Designing an antibody Fv against a bacterial DNA ligase

The target is an ATP-dependent DNA ligase, or possibly one domain of it, from an Acidobacteriota bacterium.

Target sequence: MTHTCFVCGWSEPRGSRPFFAALLLGIPDEQGELRYVGRVASGFTDAQLGLVWKQLQALKSRTSPLAVIPETKERAHWVKPKLAVRVQFSGWMKDGRLRRPVFEGLEIDARRERAHKERSAIAADATRRD

Starting antibody: VH: QVQLQQSGAELVRPGASVTLSCKASGYTLDLARIHWVKQTPVHGLEWIGTIFLFNGFAAYNQKFKGKAILTAGKSSSTAYMELRSLTSEDSAVYYCTGMRNGQAYWGQGTLVTVSA VL: DVVMTQTPLSLPVSLGDQASISCRSSQSIEENPFNNYVHWYLQKPGQSPNLLIYKISNRASGVPDRFSGSGSGTDFTLKISRVEAEDLGVYFCSQANPFTTTFGGGTKLEIK

In silico complex, binder last:
Amino acid sequence: MTHTCFVCGWSEPRGSRPFFAALLLGIPDEQGELRYVGRVASGFTDAQLGLVWKQLQALKSRTSPLAVIPETKERAHWVKPKLAVRVQFSGWMKDGRLRRPVFEGLEIDARRERAHKERSAIAADATRRD
Amino acid sequence: QVQLQQSGAELVRPGASVTLSCKASGYTLDLARIHWVKQTPVHGLEWIGTIFLFNGFAAYNQKFKGKAILTAGKSSSTAYMELRSLTSEDSAVYYCTGMRNGQAYWGQGTLVTVSA
Amino acid sequence: DVVMTQTPLSLPVSLGDQASISCRSSQSIEENPFNNYVHWYLQKPGQSPNLLIYKISNRASGVPDRFSGSGSGTDFTLKISRVEAEDLGVYFCSQANPFTTTFGGGTKLEIK
């Protein structure tokens, strides 16, 4: 199963792992409030860890974007929920959390990059409104 | 108390593009979500896509990928939809809509007529 | 994507009749706890759709109690206990989740 989530924060790294231990994930409800759906710690390449980390640093926030802040054992660092990520998971838990989520990629960057390439191709071909 | 005000009717030629707007007022939430919906007598209500104003993330109906492009004005609380390479099949009323706290808000609709 | 199949397409009634409209989803709504369930709308001639029922059974503000919604899984129903002239128009069910929404084909409620 695959779902899009917004990144709401990251957790303190442990051991030799650089940058972050996990991304803290939210999914908007029908009112647009972000509900916590768990954390994703696996599925990143080394390059993806660095790219995501760089984007997280630009989005730091002192306050959580989540409607209800989860209790966590690790220190959480909150971000503005500007990053959309795709995760693979094996099902929904009873409390509404993702079972065994695995990172698959960034959603916003892929879509913005495709849209920019299309607009750039159109502009190079002729004068266009954008 | 949320209101969605859509741009006015459009009469356009085949092959052209048009951009429709949907301004949200009365929203105090950063996480506003706007759906775009096409209505024709033949197909009824068809979801085109959804955009989140705060981050510009858009999700699309597969049928409308390549036809519609959704964007957001960051500080203006406005959603935009560009319809590309217009044909007569794009003639329709287009709505923007959202939901908050058990209330749905619909714009008044924008008639797009594609005519040679 | 979830497909919503709505029946009937046309529902002629006399004023005061009961009316029942069915909507079936291609997937169980309960599989995803963030599916925002089934909603029901009424579109009167010349107007935008208006919300009647949200999350299967909750009446929107100002909606009379003669309207009720029910259902679970894949089968959902809108009932009108006593049809009034102001109830005439086209009814749509919808399924919504955080990033997408889909609509049934519509049911025209009209005087026979």

The site centres on target residues Ile27 to Arg35, with strand residues His3, Thr4, Phe6, Ala84 and Trp92 and loop residues Pro81, Lys82 and Glu107. Numbering is sequential along each chain, not by an antibody scheme. All structures, and all gains, losses and ties in binding, are computed rather than measured. Each variant is compared with the reference, the best design so far, initially the starting antibody.

1. Q: Might heavy-chain p.Arg100Asn + light-chain p.Tyr54Phe be expected to bind more poorly? A: No; predicted binding is similar, and the reference stays. In CDR-H3, Arg100 only grazes target Gln31, and its replacement grazes Glu30 and Gln31. Light-chain framework position 54 has no lasting target contact either way, so there seems little to lose.

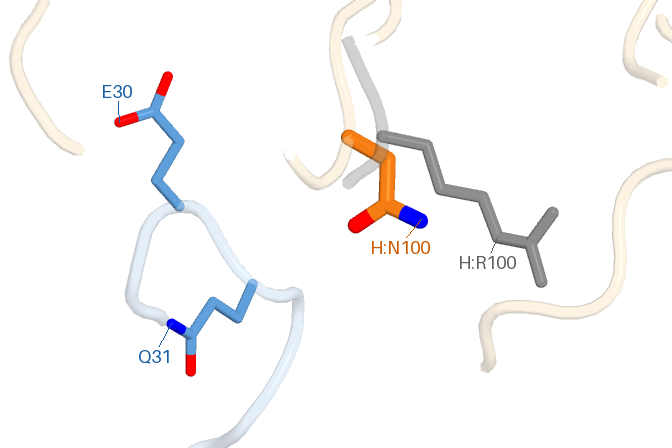
Heavy-chain p.Arg100Asn near target Glu30 and Gln31, with the old binder overlaid on the new pose, the old side chain gray, the new orange and target residues blue. Throughout, dashed lines are the polar contacts of just the one model drawn; the text goes by what most predictions agree on, which may be fewer bonds.

2. Q: Is predicted binding enhanced by heavy-chain p.Asn101Ile + light-chain p.Lys55Ser? A: No, it is essentially unaltered. Heavy-chain Ile101 rests against target Gln31 as asparagine does. The CDR-L2 serine gives up lysine's contact with target Glu30, while light-chain Phe34 picks up target Asp29. The lysine contact appears dispensable, and neither swap is kept.

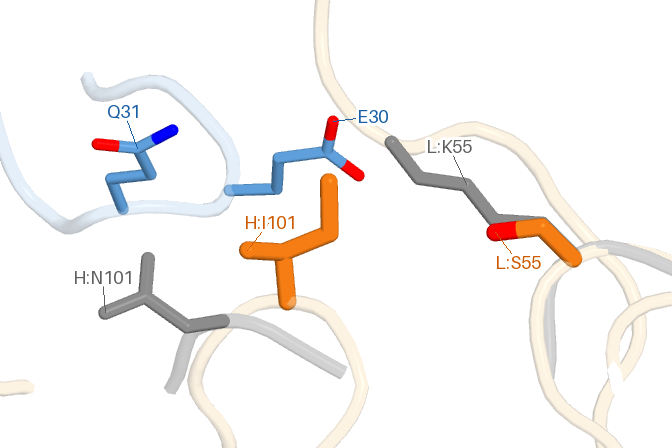
Heavy-chain p.Asn101Ile + light-chain p.Lys55Ser with target Glu30 and Gln31, old binder overlaid.

3. Q: In the model, does heavy-chain p.Phe57Val + light-chain p.Phe99Val tighten or loosen the complex? A: It loosens it greatly. In CDR-H2, Phe57 spans target Thr4, Phe6, Ala84 and Glu107; valine reaches only Phe6 and Lys82. In CDR-L3, Val99 keeps target His3 and Thr4 but loses Phe6 and Pro28, and the pose moves. Removing both rings probably leaves this largely nonpolar patch poorly covered, though their separate costs are unknown.

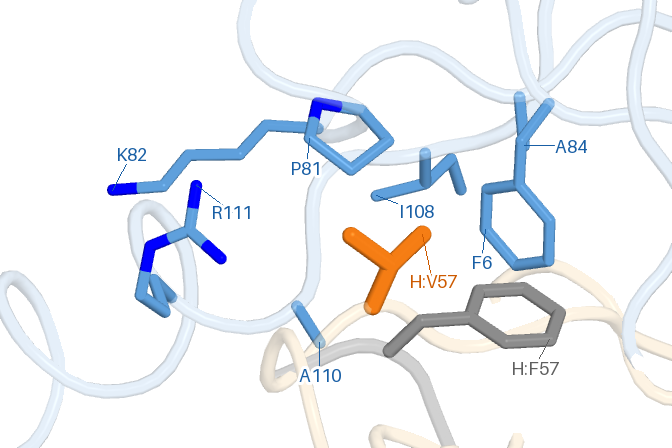
Heavy-chain p.Phe57Val near target Phe6, Lys82 and Ala84.

4. Q: Might heavy-chain p.Phe57Ile + p.Asn101His be expected to bind more poorly? A: Yes, much poorer binding is expected. Isoleucine retains target Phe6 and Ala84 but misses Thr4 and Glu107, and the antibody repositions. Heavy-chain His101 still meets target Gln31, making position 57 the likelier cause: a branched side chain may not replace a flat ring here.

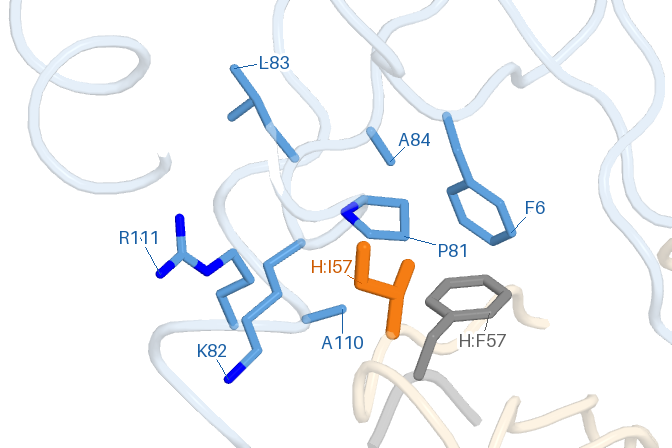
Heavy-chain p.Phe57Ile near target Phe6 and Ala84.

5. Q: Is predicted binding enhanced by heavy-chain p.Arg33Ala + light-chain p.Asn32Arg? A: Yes, and this variant becomes the reference. In CDR-H1, Arg33 hydrogen-bonds to the backbone of target Asp29 and Glu30, whereas alanine merely brushes the loop. In the shifted pose, heavy-chain His35 bonds to the Glu30 backbone and heavy-chain Phe52 meets target Gly32. The CDR-L1 arginine loses asparagine's contact with target Trp92, and heavy-chain Arg84 loses its salt bridge to target Glu118. Shrinking position 33 may let the loop seat better, but neither swap is tested alone.

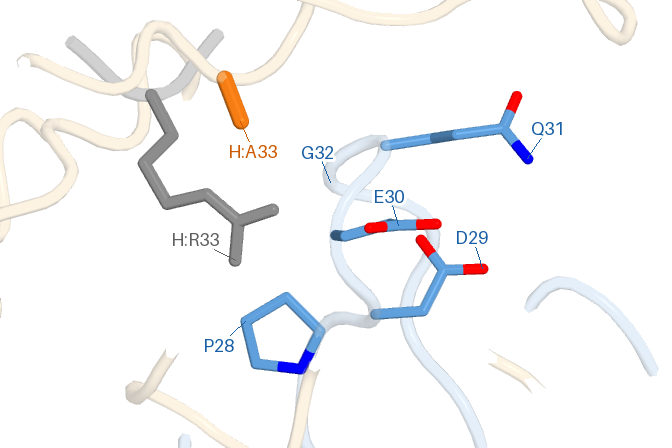
Heavy-chain p.Arg33Ala beside target Asp29, Glu30, Gln31 and Gly32.

6. Q: In the model, does heavy-chain p.Phe54Leu + light-chain p.Tyr37Phe tighten or loosen the complex? A: It loosens it sharply. The CDR-H2 ring at 54 touches target Phe6, Gly32, Leu34 and Pro81; leucine keeps only Pro81. Removing the CDR-L1 tyrosine's hydroxyl ends its hydrogen bond to target Asp29. The pose shifts and heavy-chain His35 releases target Glu30. Lost packing, lost bonding or both could be responsible.

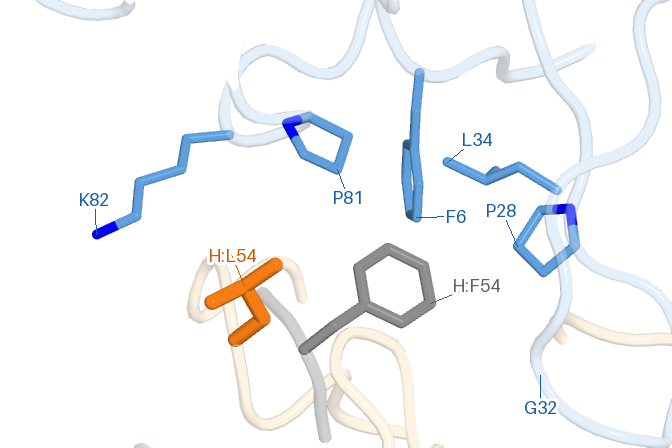
Heavy-chain p.Phe54Leu with target Phe6, Gly32, Leu34 and Pro81.

7. Q: Might heavy-chain p.Met99Asp + light-chain p.Phe99Gln be expected to bind more poorly? A: Yes, far poorer binding is expected. The CDR-H3 methionine lies against target Glu30, so aspartate brings like charges together, probably causing repulsion. The light-chain glutamine hydrogen-bonds to target His3 but abandons Thr4, Phe6 and Pro28. A new salt bridge from heavy-chain Arg100 to target Glu33 does not rescue the pair.

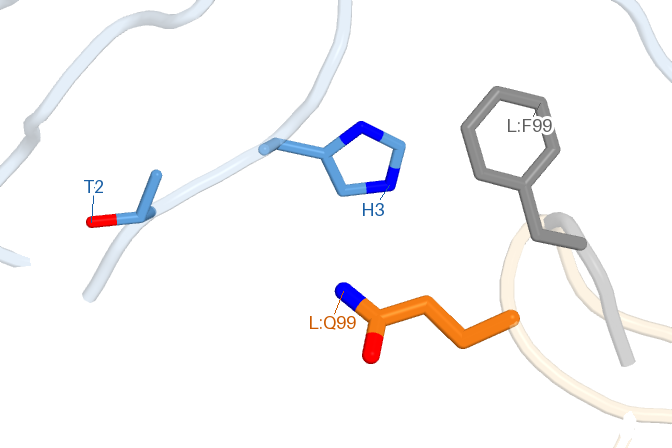
Light-chain p.Phe99Gln near target Thr2 and His3, old binder overlaid.

8. Q: Is predicted binding enhanced by heavy-chain p.Phe57Tyr + light-chain p.Phe34Met? A: No, it is diminished. Tyrosine keeps target Phe6 and Ala84 but trades Thr4 and Glu107 for Arg111, so even an added hydroxyl may fit badly. In CDR-L1, methionine exchanges target Ile27 and Arg35 for Trp92. Light-chain Tyr37 also loses its bond to target Asp29, leaving several possible causes.

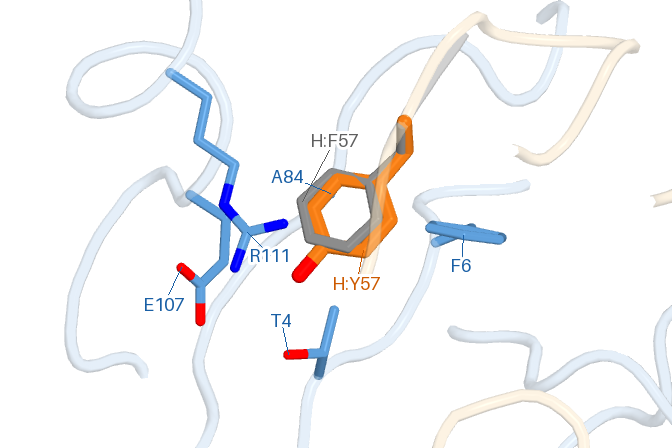
Heavy-chain p.Phe57Tyr with target Thr4, Phe6, Ala84, Glu107 and Arg111, old binder overlaid.

9. Q: In the model, does heavy-chain p.Asn55His + p.Phe57Leu tighten or loosen the complex? A: It loosens it markedly. In CDR-H2, histidine preserves asparagine's contact with target Phe6 and its bond to the Pro81 backbone. Leucine touches target Phe6 and Arg111 but loses Thr4, Ala84 and Glu107, and heavy-chain Phe54 slips off Phe6. Suspicion again falls on position 57.

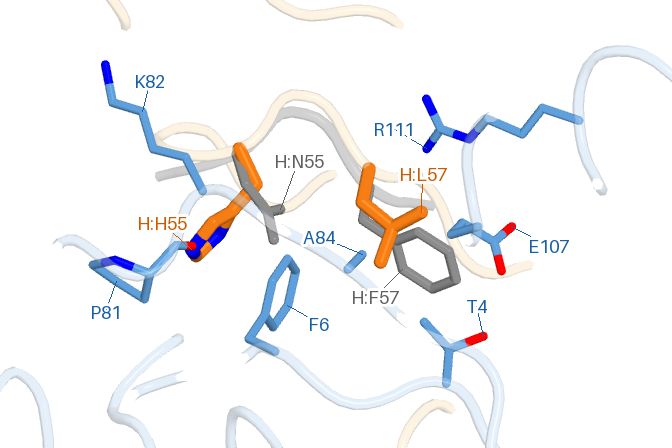
Heavy-chain p.Asn55His + p.Phe57Leu near target Thr4, Phe6, Pro81, Ala84 and Arg111.

10. Q: Might heavy-chain p.Ala32Lys + p.Phe54Tyr be expected to bind more poorly? A: No; it should bind better, and it becomes the reference. In CDR-H1, lysine keeps alanine's contact with target Gly32 and adds a salt bridge to Glu33, which heavy-chain Arg100 also engages. Tyrosine preserves the ring's packing while gaining hydrogen bonds to the target Gly32 backbone and, through its own backbone, to Lys82. Both swaps plausibly help by adding polar partners without sacrificing packing.

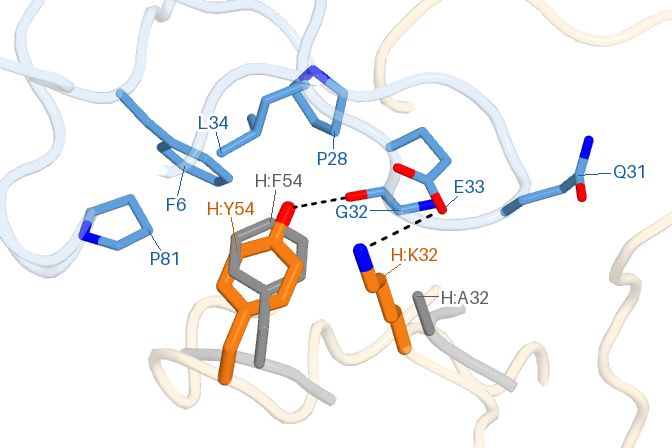
Heavy-chain p.Ala32Lys + p.Phe54Tyr with target Phe6, Gly32, Glu33, Leu34 and Pro81.

11. Q: Is predicted binding enhanced by light-chain p.Pro33Gly + p.Phe99Tyr? A: No, it is about level, and the reference stands. In CDR-L1, glycine forfeits proline's contacts with target Arg35 and Trp92. As the pose adjusts, tyrosine keeps target His3, Thr4 and Pro28, loses Phe6 and bonds to the Thr4 backbone. These changes may cancel, or each may matter little.

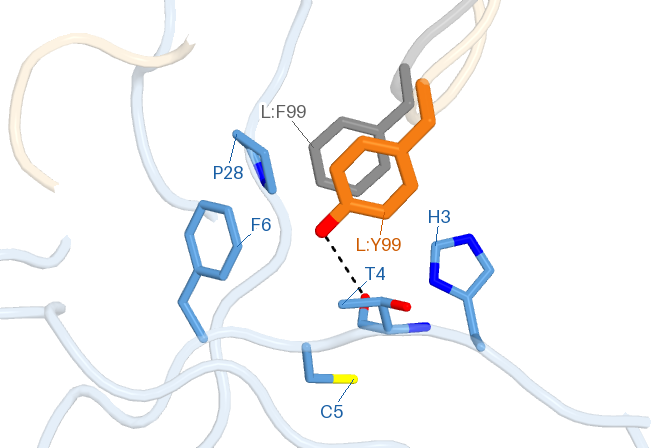
Light-chain p.Phe99Tyr near target His3, Thr4, Phe6 and Pro28.

12. Q: In the model, does heavy-chain p.Phe52Tyr + light-chain p.Phe34Glu tighten or loosen the complex? A: Neither appreciably, so the reference stays. Either CDR-H2 ring covers target Phe6, Pro28 and Gly32. Glutamate replaces packing on target Ile27, Pro28, Asp29 and Arg35 with a salt bridge to Arg35. The pose moves and light-chain Tyr37 loses its bond to target Asp29, yet the charge pairing may compensate.

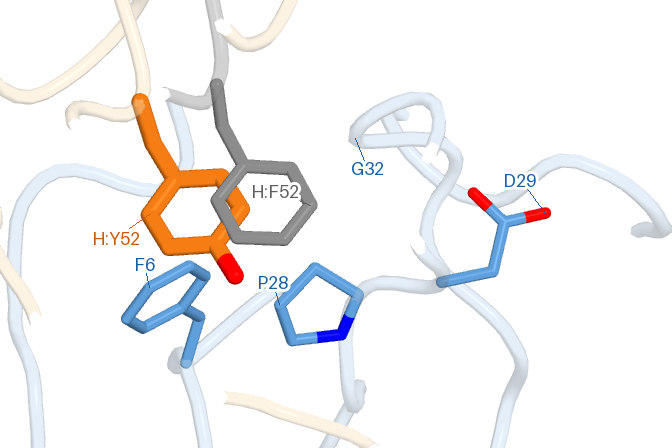
Heavy-chain p.Phe52Tyr with target Phe6, Pro28 and Gly32.

13. Q: Might heavy-chain p.Tyr54Arg + p.Arg100Tyr be expected to bind more poorly? A: Yes, poorer binding is expected. The pose shifts, and Arg54 leaves target Phe6, Gly32, Leu34 and Pro81 for Pro65, though the bond to Lys82 survives. Tyr100 only skims target Gln31 and cannot form the Glu33 salt bridge. Either loss could explain the decline.

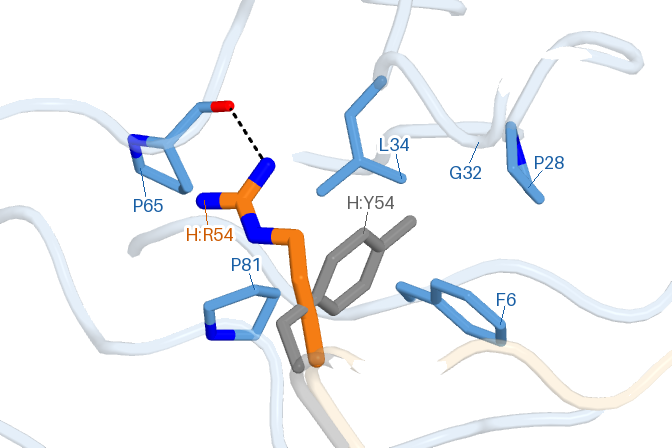
Heavy-chain p.Tyr54Arg, from the variant with p.Arg100Tyr, among target Phe6, Leu34, Pro65 and Pro81.

14. Q: Is predicted binding enhanced by heavy-chain p.Tyr54Arg + light-chain p.Phe34Leu? A: No, it is diminished. Arginine again turns to target Pro65. Leucine holds target Ile27 and Arg35 but drops Pro28 and Asp29, and light-chain Tyr37 loses its Asp29 bond. A decline with heavy-chain Arg100 still present strengthens the inference that the largely nonpolar patch prefers a ring at heavy-chain 54.

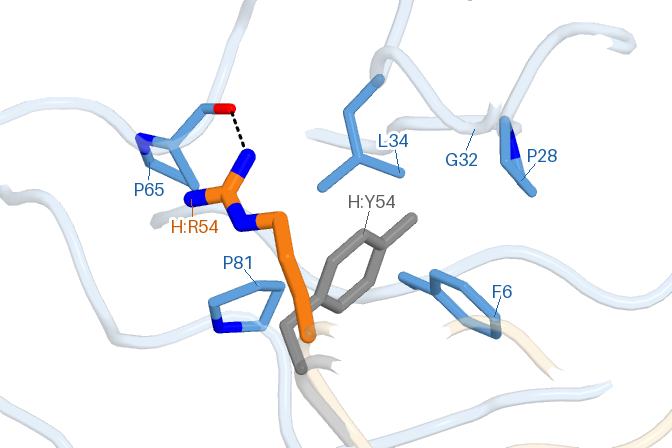
Heavy-chain p.Tyr54Arg, from the variant with light-chain p.Phe34Leu, among target Phe6, Leu34, Pro65 and Pro81.

15. Q: In the model, does heavy-chain p.Asn55Phe + p.Arg100Tyr tighten or loosen the complex? A: It loosens it. Phe55 packs against target Phe6, Pro28, Leu34 and Pro81 but loses asparagine's hydrogen bonds to Pro81 and Arg111. In the altered pose, heavy-chain Phe52 and Tyr54 both leave target Phe6, suggesting that the extra ring crowds its neighbours. The salt bridge from heavy-chain 100 to target Glu33 also disappears, so the cause is not isolated.

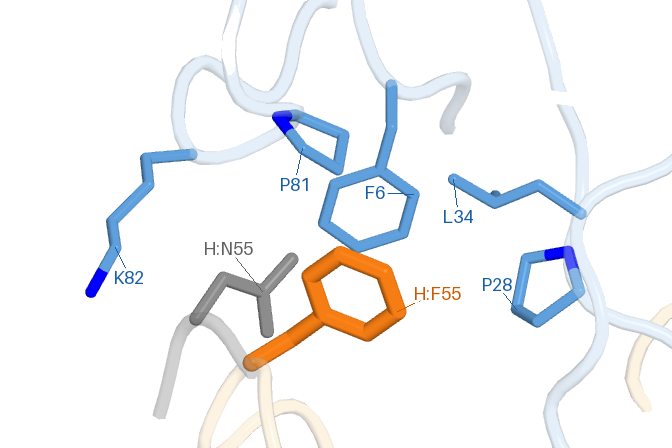
Heavy-chain p.Asn55Phe near target Phe6, Pro28, Leu34 and Pro81.

16. Q: Might light-chain p.Pro98Tyr + p.Phe99Thr be expected to bind more poorly? A: No; binding should be similar, and neither swap is kept. In CDR-L3, tyrosine trades proline's contacts with target His3 and Ile27 for Trp92. Threonine keeps target Pro28 but loses His3, Thr4 and Phe6. The contacts do not readily explain why so much lost packing is tolerated.

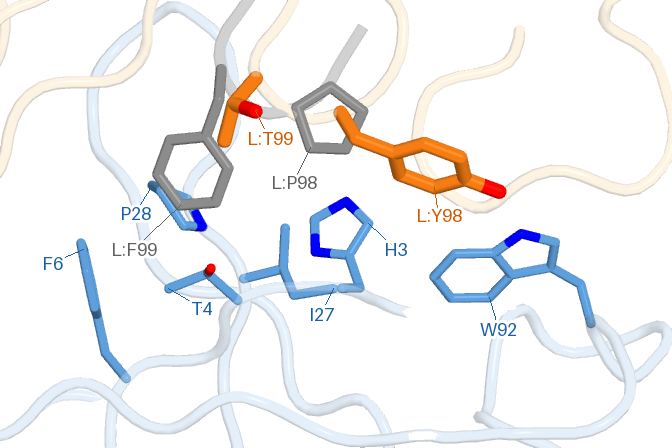
Light-chain p.Pro98Tyr + p.Phe99Thr with target His3, Ile27, Pro28 and Trp92.

17. Q: Is predicted binding enhanced by light-chain p.Phe34Trp + p.Phe99Leu? A: No, it is essentially unaltered, and the reference stays. Tryptophan keeps target Ile27, Asp29 and Arg35 while exchanging Pro28 for Trp92. Leucine keeps target His3, Thr4 and Pro28, losing only Phe6. Both hydrophobic replacements seem to cover their surfaces adequately.

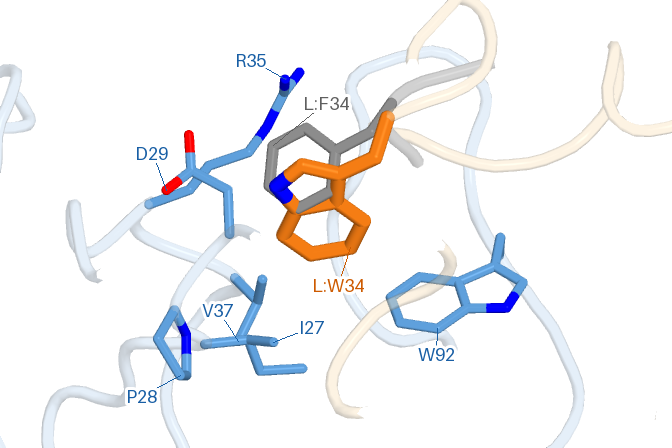
Light-chain p.Phe34Trp near target Ile27, Asp29, Arg35 and Trp92.

The best design overall is variant 10, which carries heavy-chain p.Ala32Lys + p.Arg33Ala + p.Phe54Tyr and light-chain p.Asn32Arg. It is predicted to bind far better than the starting antibody, with a confidently modelled interface.

Final antibody: VH: QVQLQQSGAELVRPGASVTLSCKASGYTLDLKAIHWVKQTPVHGLEWIGTIFLYNGFAAYNQKFKGKAILTAGKSSSTAYMELRSLTSEDSAVYYCTGMRNGQAYWGQGTLVTVSA VL: DVVMTQTPLSLPVSLGDQASISCRSSQSIEERPFNNYVHWYLQKPGQSPNLLIYKISNRASGVPDRFSGSGSGTDFTLKISRVEAEDLGVYFCSQANPFTTTFGGGTKLEIK

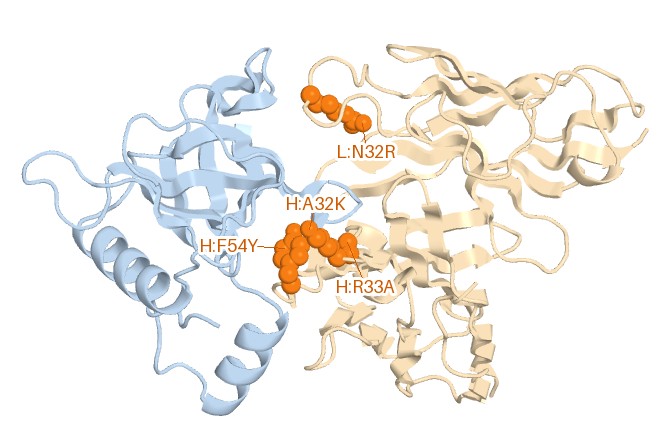
The final complex, with the target pale blue, the binder pale orange and side chains that differ from the start as orange spheres.

Because the swaps come in pairs, preferences at single positions remain inferences. The predictions favor an aromatic CDR-H2 around target Phe6: phenylalanine at heavy-chain 57, tyrosine at 54, and either at 52, with asparagine at 55 bonding to the target backbone. Around the acidic stretch of target Asp29 to Glu33, they favor a small residue at heavy-chain 33, positive charges at heavy-chain 32 and 100 facing Glu33, and hydrogen-bonding side chains at heavy-chain 35 and light-chain 37 and 39. Light-chain 34 and 99 add packing but are more forgiving: glutamate or tryptophan at 34, and tyrosine, threonine or leucine at 99, all appear in variants with little predicted change.

The predictions argue against replacing heavy-chain Phe57, putting leucine or arginine at heavy-chain 54, crowding a ring into heavy-chain 55, or placing a negative charge beside target Glu30.